# Substitutions in a minibinder against a bacterial endonuclease

The starting design was a 71-residue helical minibinder that laid its third helix across an arginine-rich face of a bacterial endonuclease. All structures and outcomes described here were computed, not measured.

Target: MNKKFIQLAKDRNLLYRGGFLPYNPTLLEHARNLRKHATPEERKLWKFLKSLPIRVLRQRPIDHYIVDFYIPAQNTVIEIDGGQHFSEVGKQMDSTRTKTLELYDLKVLRYTNLEIISEFDAVCKLLYSEFALDR

Starting binder: MLTDEELKEQVREFLKEAAKKKPLFRDPEEMLQPDDLDIVLMNFVDYQDENGLSEDQTLAEAKRAIIEVLQ

A model of the two together, with the target as the first chain:
């Protein structure tokens, strides 16, 4: 087990076991609810990601957050932002979330709802390249 | 709506698939410990979602089904 993650789990009161990143196990019920009530943009991206030859998990608890998509083999998180990050509070919360996820050696990719709706082919092409599937 | 036997059958298939891959879990008896059972539960829920299976059960029902299959 990773020594940094053991300390993070202890300090942040998280479960760290069984090959998962440290997470708050009480989030599992909320994560299931988020899958049941996925937005159209989340469903659209999920359909594409599920077609790839890589394991993708959706609405995954990591730390005290539930991330939209998690790709274990690539140490990557994908987040779809609702486009409401213009406030200073929203920007600070996004920064804190990203910094926390990066403590677990995760890369965070963010796309807006508008990008998913209006530029989806470009998003898919970028993800193909990111995961080295276009070689 | 899943019957109890349909849910247990999904759990059995999940455990068979998990055993073919790298073992993520210790022996079945050790999987019944509270923290390990939460891990098995999360993996089972992932399995249902990944395979497009019905998740028409509560977490408590799924946990009970896992316990009954492992015993």
């Amino acid at each position: 087990m990773n020594k940094k993650f053991i300390q993070l789990a202890k300090d942040r009161n998280l479960l760290y076991r069984g090959g998962f990143l440290p997470y708050n196990p009480t989030l599992l019920e909320h994560a299931r609810n988020l899958r049941k009530h996925a937005t159209p943009e989340e469903r659209k991206l999920w359909k594409f990601l599920k077609s790839l030859p890589i394991r993708v998990l959706r609405q995954r608890p990591i730390d005290h957050y539930i991330v939209d998509f998690y790709i274990p083999a690539q140490n990557t998180v994908i987040e779809i932002d609702g486009g409401q990050h213009f406030s200073e509070v929203g920007k600070q919360m996004d920064s804190t979330r990203t910094k926390t996820l990066e403590l677990y050696d995760l890369k965070v990719l963010r796309y807006t709802n508008l990008e998913i709706i209006s530029e989806f082919d470009a998003v898919c092409k970028l993800l193909y390249s990111e995961f080295a599937l276009d070689r | 709506m899943l019957t109890d036997e349909e849910l247990k059958e999904q759990v059995r298939e999940f455990l068979k698939e998990a055993a073919k891959k790298k073992p993520l879990f210790r022996d079945p008896e050790e999987m019944l410990q509270p923290d390990d059972l939460d891990i098995v539960l999360m993996n089972f829920v992932d399995y249902q979602d990944e395979n497009g299976l019905s998740e028409d059960q509560t977490l408590a029902e799924a946990k009970r089904a896992i316990i009954e299959v492992l015993q």

The binder's Ile39, Leu41 and Met42 covered a hydrophobic patch that included target Leu15, Phe20, Tyr23 and Leu28. Further along, binder Asp46, Asp49 and Glu50 paired with target arginines, and the following loop held target Arg32.

## 1. Asp38Val

Asp38Val was predicted to be deleterious. Binder Asp38, on helix 3, had only grazed target Tyr23, so its contacts did not explain why the variant could not be placed reliably.

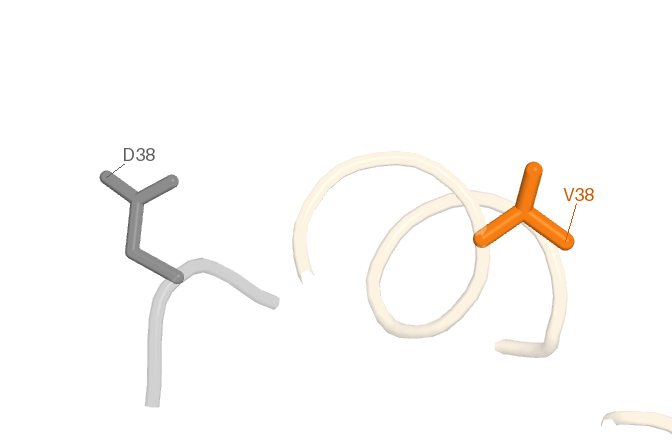
Asp38Val overlaid on the parent's pose, with the old side chain gray and the new one orange; target residues, blue in other close-ups, are too distant to appear. Only one of the repeated predictions is pictured each time, with dashes for its possible hydrogen bonds; some don't hold up in repeat predictions, and the text doesn't count them.

## 2. Leu41Lys

Leu41Lys scored below the parent. Binder Leu41 had rested against target Leu28, and the variant had no clear binding mode. A charged side chain probably suited that hydrophobic contact poorly.

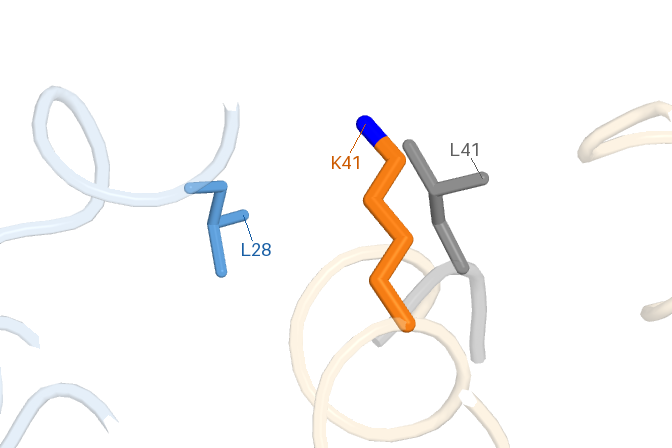
Leu41Lys beside target Leu28.

## 3. Glu50Asn

Glu50Asn reduced predicted binding. Binder Glu50, late in helix 3, had formed a salt bridge with target Arg55 and touched Leu57. The shorter, neutral asparagine could not supply that charge pair, which may explain its uncertain placement.

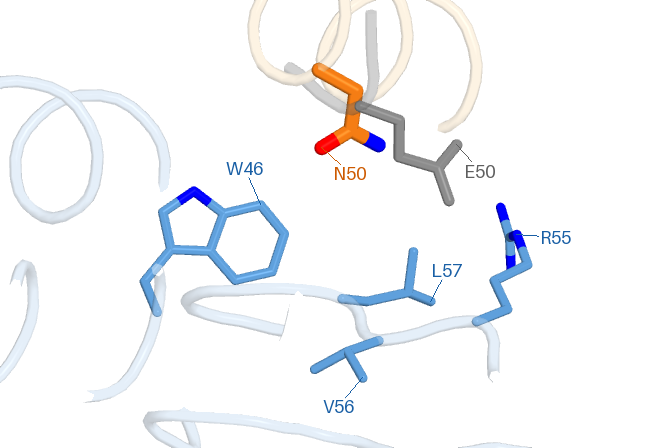
Glu50Asn with target Trp46, Arg55, Val56 and Leu57.

## 4. Asp35Ile and Glu55Arg

Together, Asp35Ile and Glu55Arg were expected to hurt. Binder Asp35 had touched target Leu15, while the binder's loop residue Glu55 had paired with target Arg32 and Arg35. No dependable pose emerged. Charge repulsion was a plausible cause, though neither substitution was tested alone.

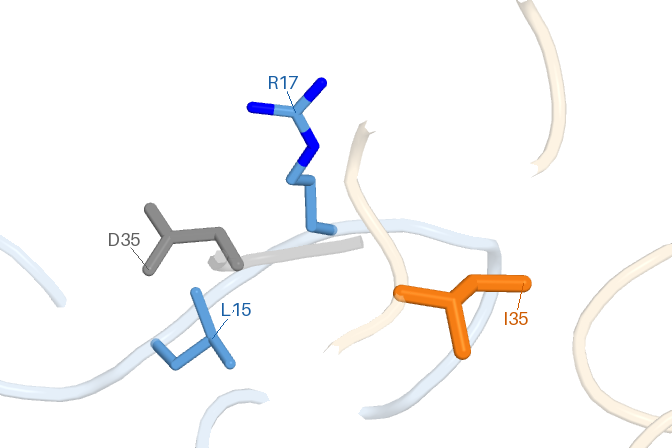
Asp35Ile overlaid on the parent's pose, near target Leu15 and Arg17.

## 5. Asp36Asn and Ile39Val

Asp36Asn with Ile39Val greatly improved predicted binding, and this design became the parent. Binder Asn36 gave up the salt bridge to target Arg17, which binder Asp35 took over. Val39 kept the contacts with target Leu15, Arg17 and Phe20 but left Tyr23, and binder Leu24 reached target Phe20. The smaller valine may have let the helix settle better, but the credit belonged to the pair.

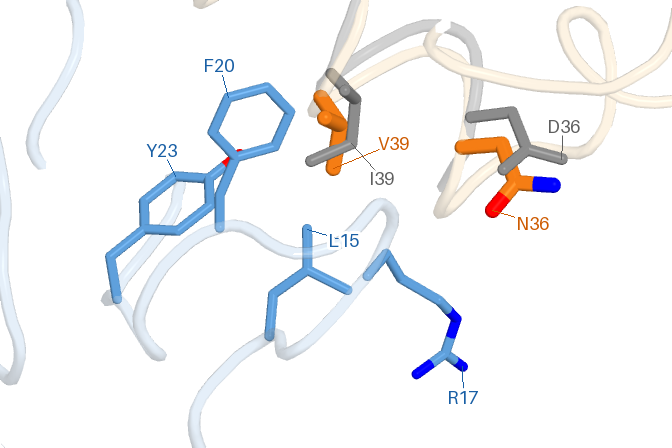
Ile39Val and Asp36Asn with target Leu15, Arg17, Phe20 and Tyr23.

## 6. Asp38Glu

Asp38Glu was predicted to be beneficial and was carried forward. In the parent, binder Asp38 lay against target Pro25, whereas glutamate reached target Leu15. The extra methylene probably improved packing while preserving the charge.

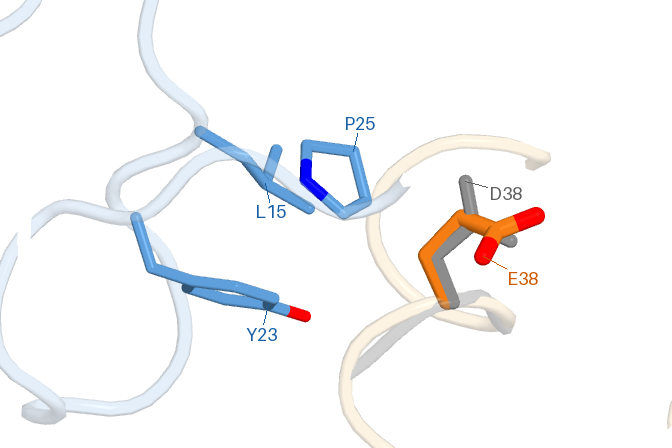
Asp38Glu with target Leu15, Tyr23 and Pro25.

## 7. Asp49Asn

Asp49Asn scored far below the parent. Binder Asp49 had formed salt bridges with target Arg35 and Arg58. Asparagine still touched the former and hydrogen-bonded to the latter. Because the side chains are so similar in size, the loss pointed to charge as the important property.

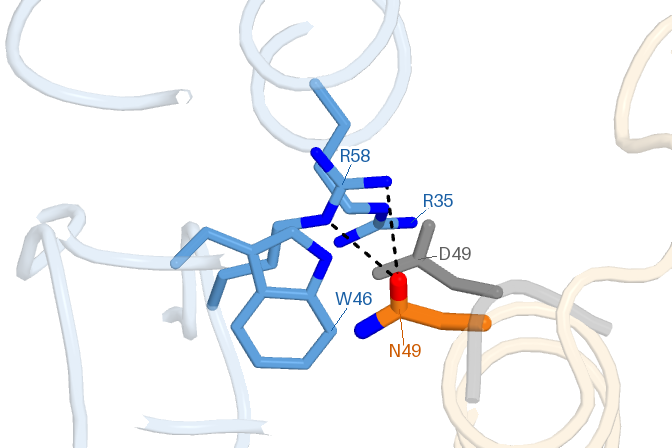
Asp49Asn with target Arg35, Trp46 and Arg58.

## 8. Glu38Met

Glu38Met was predicted to be strongly damaging. Methionine kept the contact with target Leu15, although binder Asp35 lost its own. Along with the earlier valine result, this suggested that hydrophobic packing could not replace an acid at binder position 38.

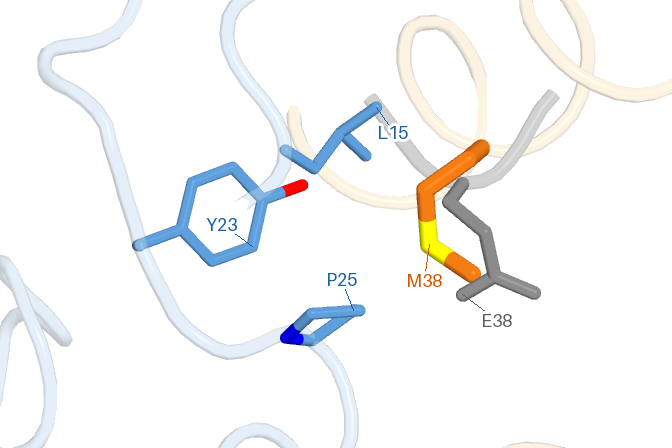
Glu38Met among target Leu15, Tyr23 and Pro25.

## 9. Val39Tyr and Asn43His

Predicted binding was reduced by Val39Tyr with Asn43His. The tyrosine hydrogen-bonded to the backbone of target Gly19 but lost Leu15, while the histidine touched target Phe20 as asparagine had. Binder Glu38 also left target Leu15, so the added bulk may have disturbed nearby packing.

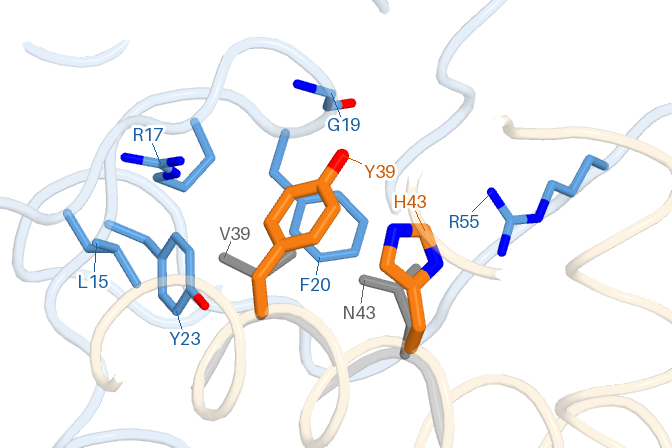
Val39Tyr and Asn43His with target residues including Leu15, Arg17, Gly19 and Phe20.

## 10. Val39Ile and Gly52Asp

Val39Ile with Gly52Asp was expected to hurt considerably. Asp52 gave the binder loop a new salt bridge to target Lys50, but the isoleucine traded target Leu15 for Gly18, and binder Met42 lost target Leu28. The added charge pair apparently could not offset the altered packing or the loss of a flexible glycine.

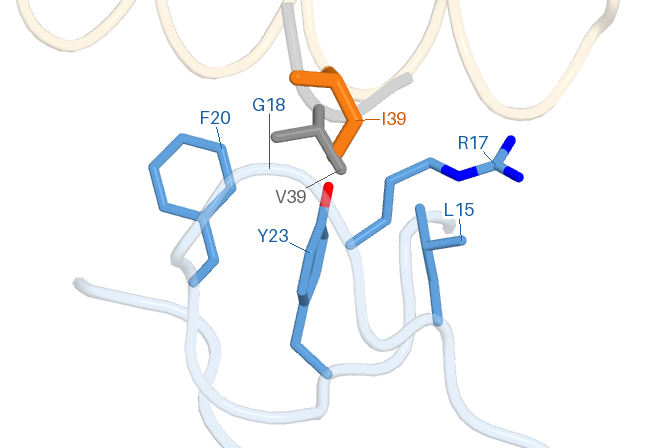
Val39Ile with target Leu15, Arg17, Gly18, Phe20 and Tyr23.

## 11. Leu41Gly and Asp46Glu

The design carrying Leu41Gly and Asp46Glu scored far below the parent. Binder Glu46 retained the salt bridge to target Arg60, but Gly41 had no side chain to meet target Leu28. Glycine also destabilizes helices, making it the likelier, though unproven, cause.

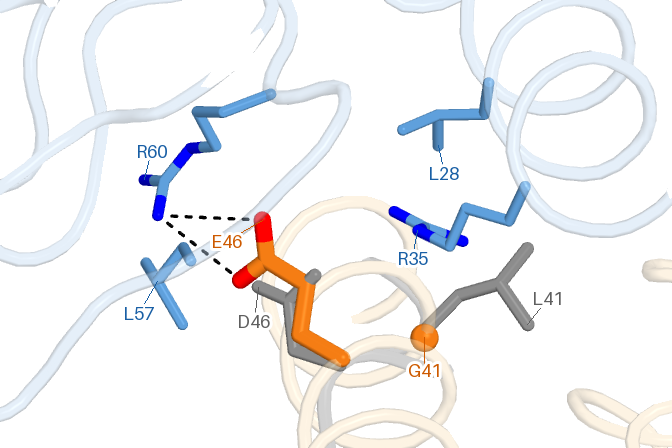
Asp46Glu and Leu41Gly with target Leu28, Arg35, Leu57 and Arg60.

## 12. Glu55Leu

Glu55Leu sharply reduced predicted binding. Binder Glu55 had held target Arg32 through a salt bridge and a backbone hydrogen bond. As in the design with arginine here, the complex became uncertain, suggesting that the acid helped anchor the loop.

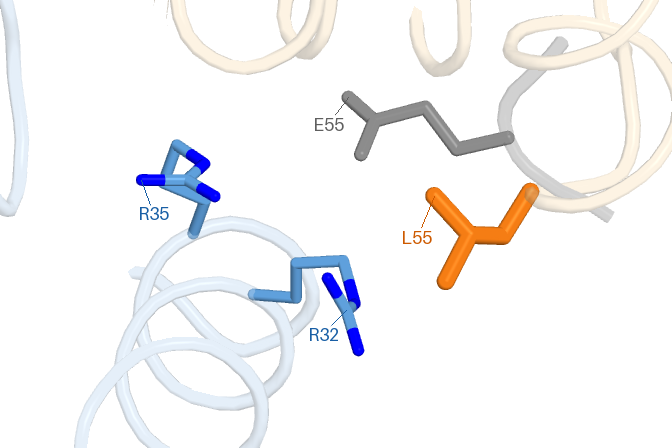
Glu55Leu beside target Arg32 and Arg35.

## 13. Leu41Asp and Met42Tyr

Leu41Asp with Met42Tyr was predicted to be highly deleterious. Both original residues had touched target Leu28, and the methionine had also met Tyr23. The binder shifted, its Asp41 pairing with target Arg32 and its Tyr42 hydrogen-bonding to target Arg35, Arg60 and the Gln59 backbone. These polar contacts seemed a poor exchange for hydrophobic packing.

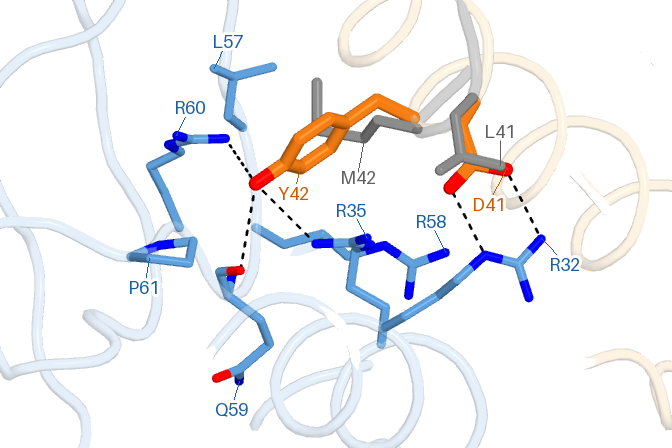
Met42Tyr and Leu41Asp, with the parent overlaid on the new pose, near target Arg32, Arg35, Gln59 and Arg60.

## 14. Val39Tyr

On its own, Val39Tyr scored far below the parent. Tyrosine kept target Arg17 and Phe20 but lost Leu15, and binder Leu41 came away from target Leu28. The ring was probably too large for the site that valine had occupied.

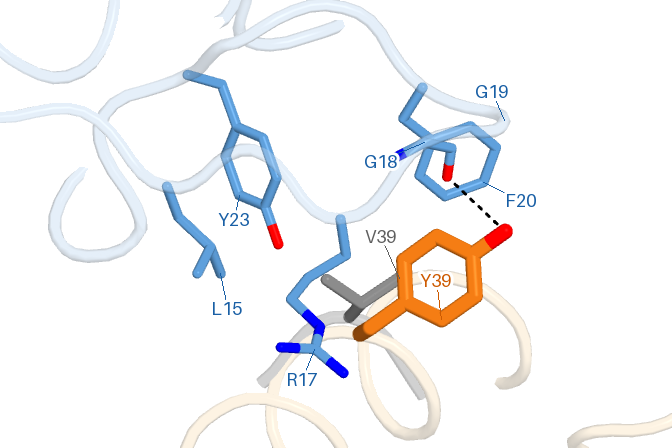
Val39Tyr with target residues including Leu15, Arg17, Phe20 and Tyr23.

## 15. Leu41Ala

Leu41Ala was expected to hurt badly. The parent's leucine had covered target Leu28, and the variant found no convincing position. Alanine favors helices, so missing hydrophobic bulk was a better explanation than helix disruption, and it fitted the lysine, glycine and aspartate variants too.

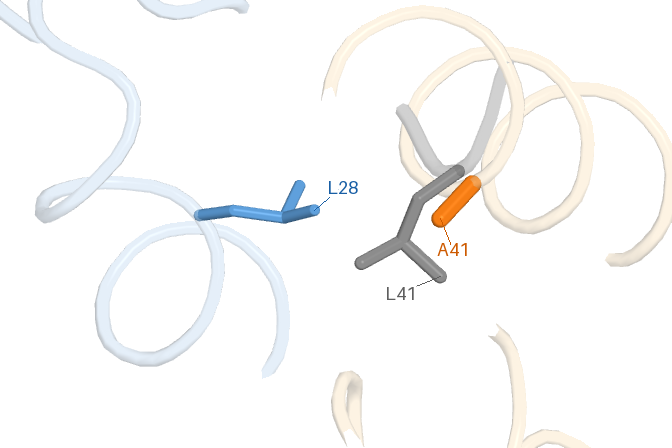
Leu41Ala overlaid on the parent's pose, beside target Leu28.

## 16. Asn36Asp and Val39Ile

The reversions Asn36Asp and Val39Ile greatly reduced predicted binding. Binder Asp36 did not recover its salt bridge to target Arg17, and of valine's target partners, isoleucine kept only Phe20. This supported the Asn36 and Val39 combination without separating their contributions.

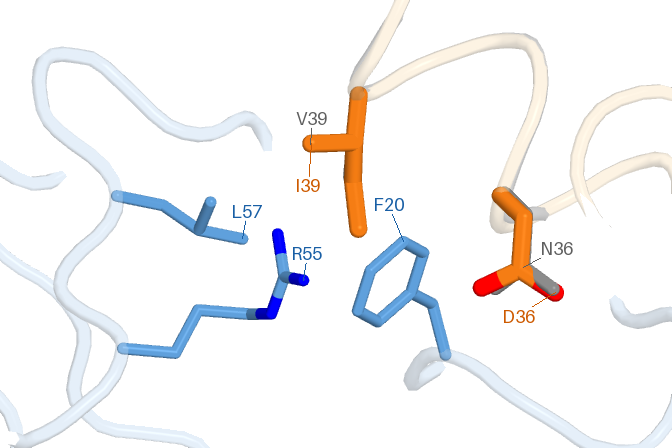
Val39Ile and Asn36Asp, with the parent overlaid on the new pose, and target Phe20, Arg55 and Leu57.

## 17. Glu50Lys

Glu50Lys was predicted to be severely damaging. The salt bridge to target Arg55 and the contact with Leu57 disappeared, and the new lysine merely brushed the target's own Lys50. As with asparagine, losing the acid probably mattered, and a positive charge may have added repulsion.

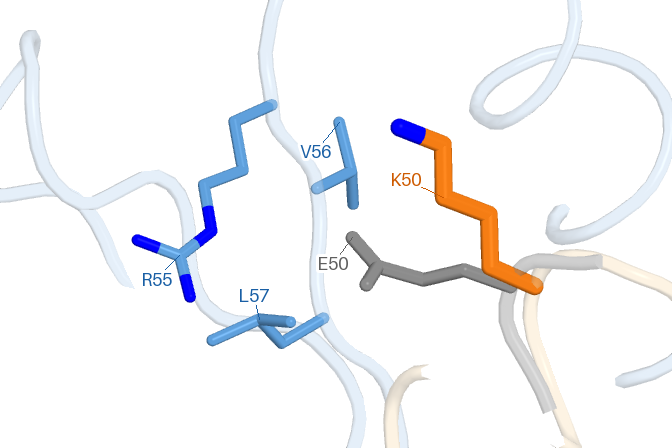
Glu50Lys with target Arg55, Val56 and Leu57.

## 18. Asp35Ala and Asp49Arg

Asp35Ala with Asp49Arg scored far below the parent. Binder Asp35 had paired with target Arg17, and binder Asp49 with target Arg35 and Arg58. The variant could not be positioned with confidence, plausibly because it removed acids at both ends of helix 3 and set an arginine against arginines.

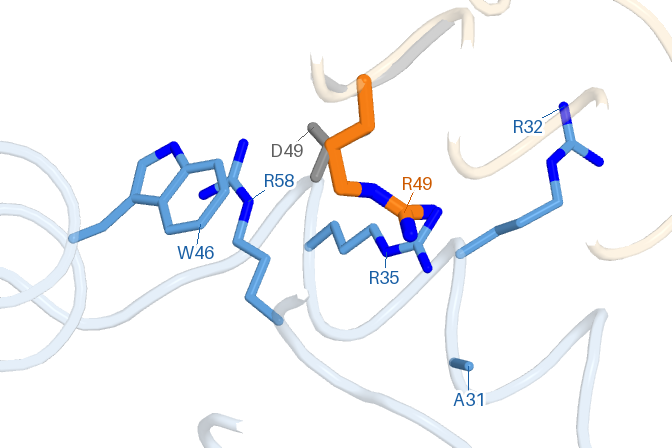
Asp49Arg overlaid on the parent's pose, with target Ala31, Arg32, Arg35, Trp46 and Arg58.

## 19. Gln57Phe

Gln57Phe was predicted to be advantageous and was kept. This binder loop residue retained its backbone hydrogen bond to target Arg32 and now also packed against it, perhaps benefiting from the attraction between aromatic rings and cations. Elsewhere, binder Lys22 and Phe25 replaced Leu24 against target Phe20, and binder Val45 reached target Leu28.

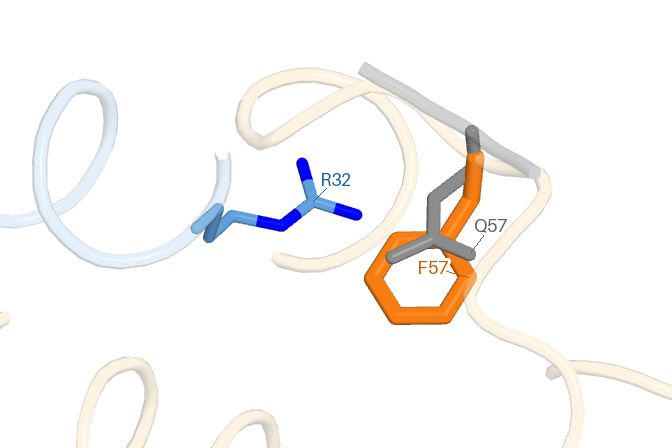
Gln57Phe beside target Arg32.

## The best design and what the target favored

The best design carried Asp36Asn, Asp38Glu, Ile39Val and Gln57Phe. It scored far above the start, and its interface was predicted with confidence.

Final binder: MLTDEELKEQVREFLKEAAKKKPLFRDPEEMLQPDNLEVVLMNFVDYQDENGLSEDFTLAEAKRAIIEVLQ

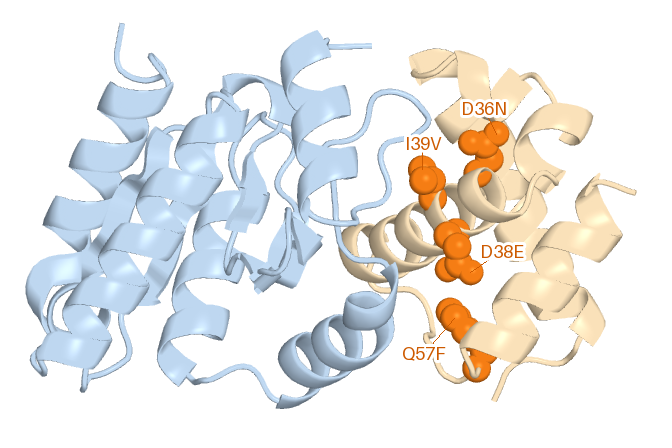
The final complex, with the target pale blue, the binder pale orange and side chains that differ from the start as orange spheres.

The predictions favored a helix with a closely fitted hydrophobic center. At binder position 39, that meant a small valine, accompanied by Asn36, against target Leu15, Arg17 and Phe20. At position 41, it meant leucine against target Leu28. Binder Met42, Val45 and Leu59 also covered that target leucine, though their individual contributions were untested.

Around this center, the predictions favored acids facing the target's arginines: Asp49 with Arg35 and Arg58, Glu50 with Arg55, and Glu55 with Arg32. Binder Asp35 and Asp46 also formed salt bridges but were never changed alone. Glutamate was the best residue tried at binder position 38, and an aromatic ring at 57 added packing against target Arg32.

The changes to avoid, by these predictions, were neutralizing or reversing the acids at binder positions 38, 49, 50 and 55, enlarging Val39, and shrinking or charging Leu41. New salt bridges or hydrogen bonds did not rescue designs that lost the central hydrophobic packing.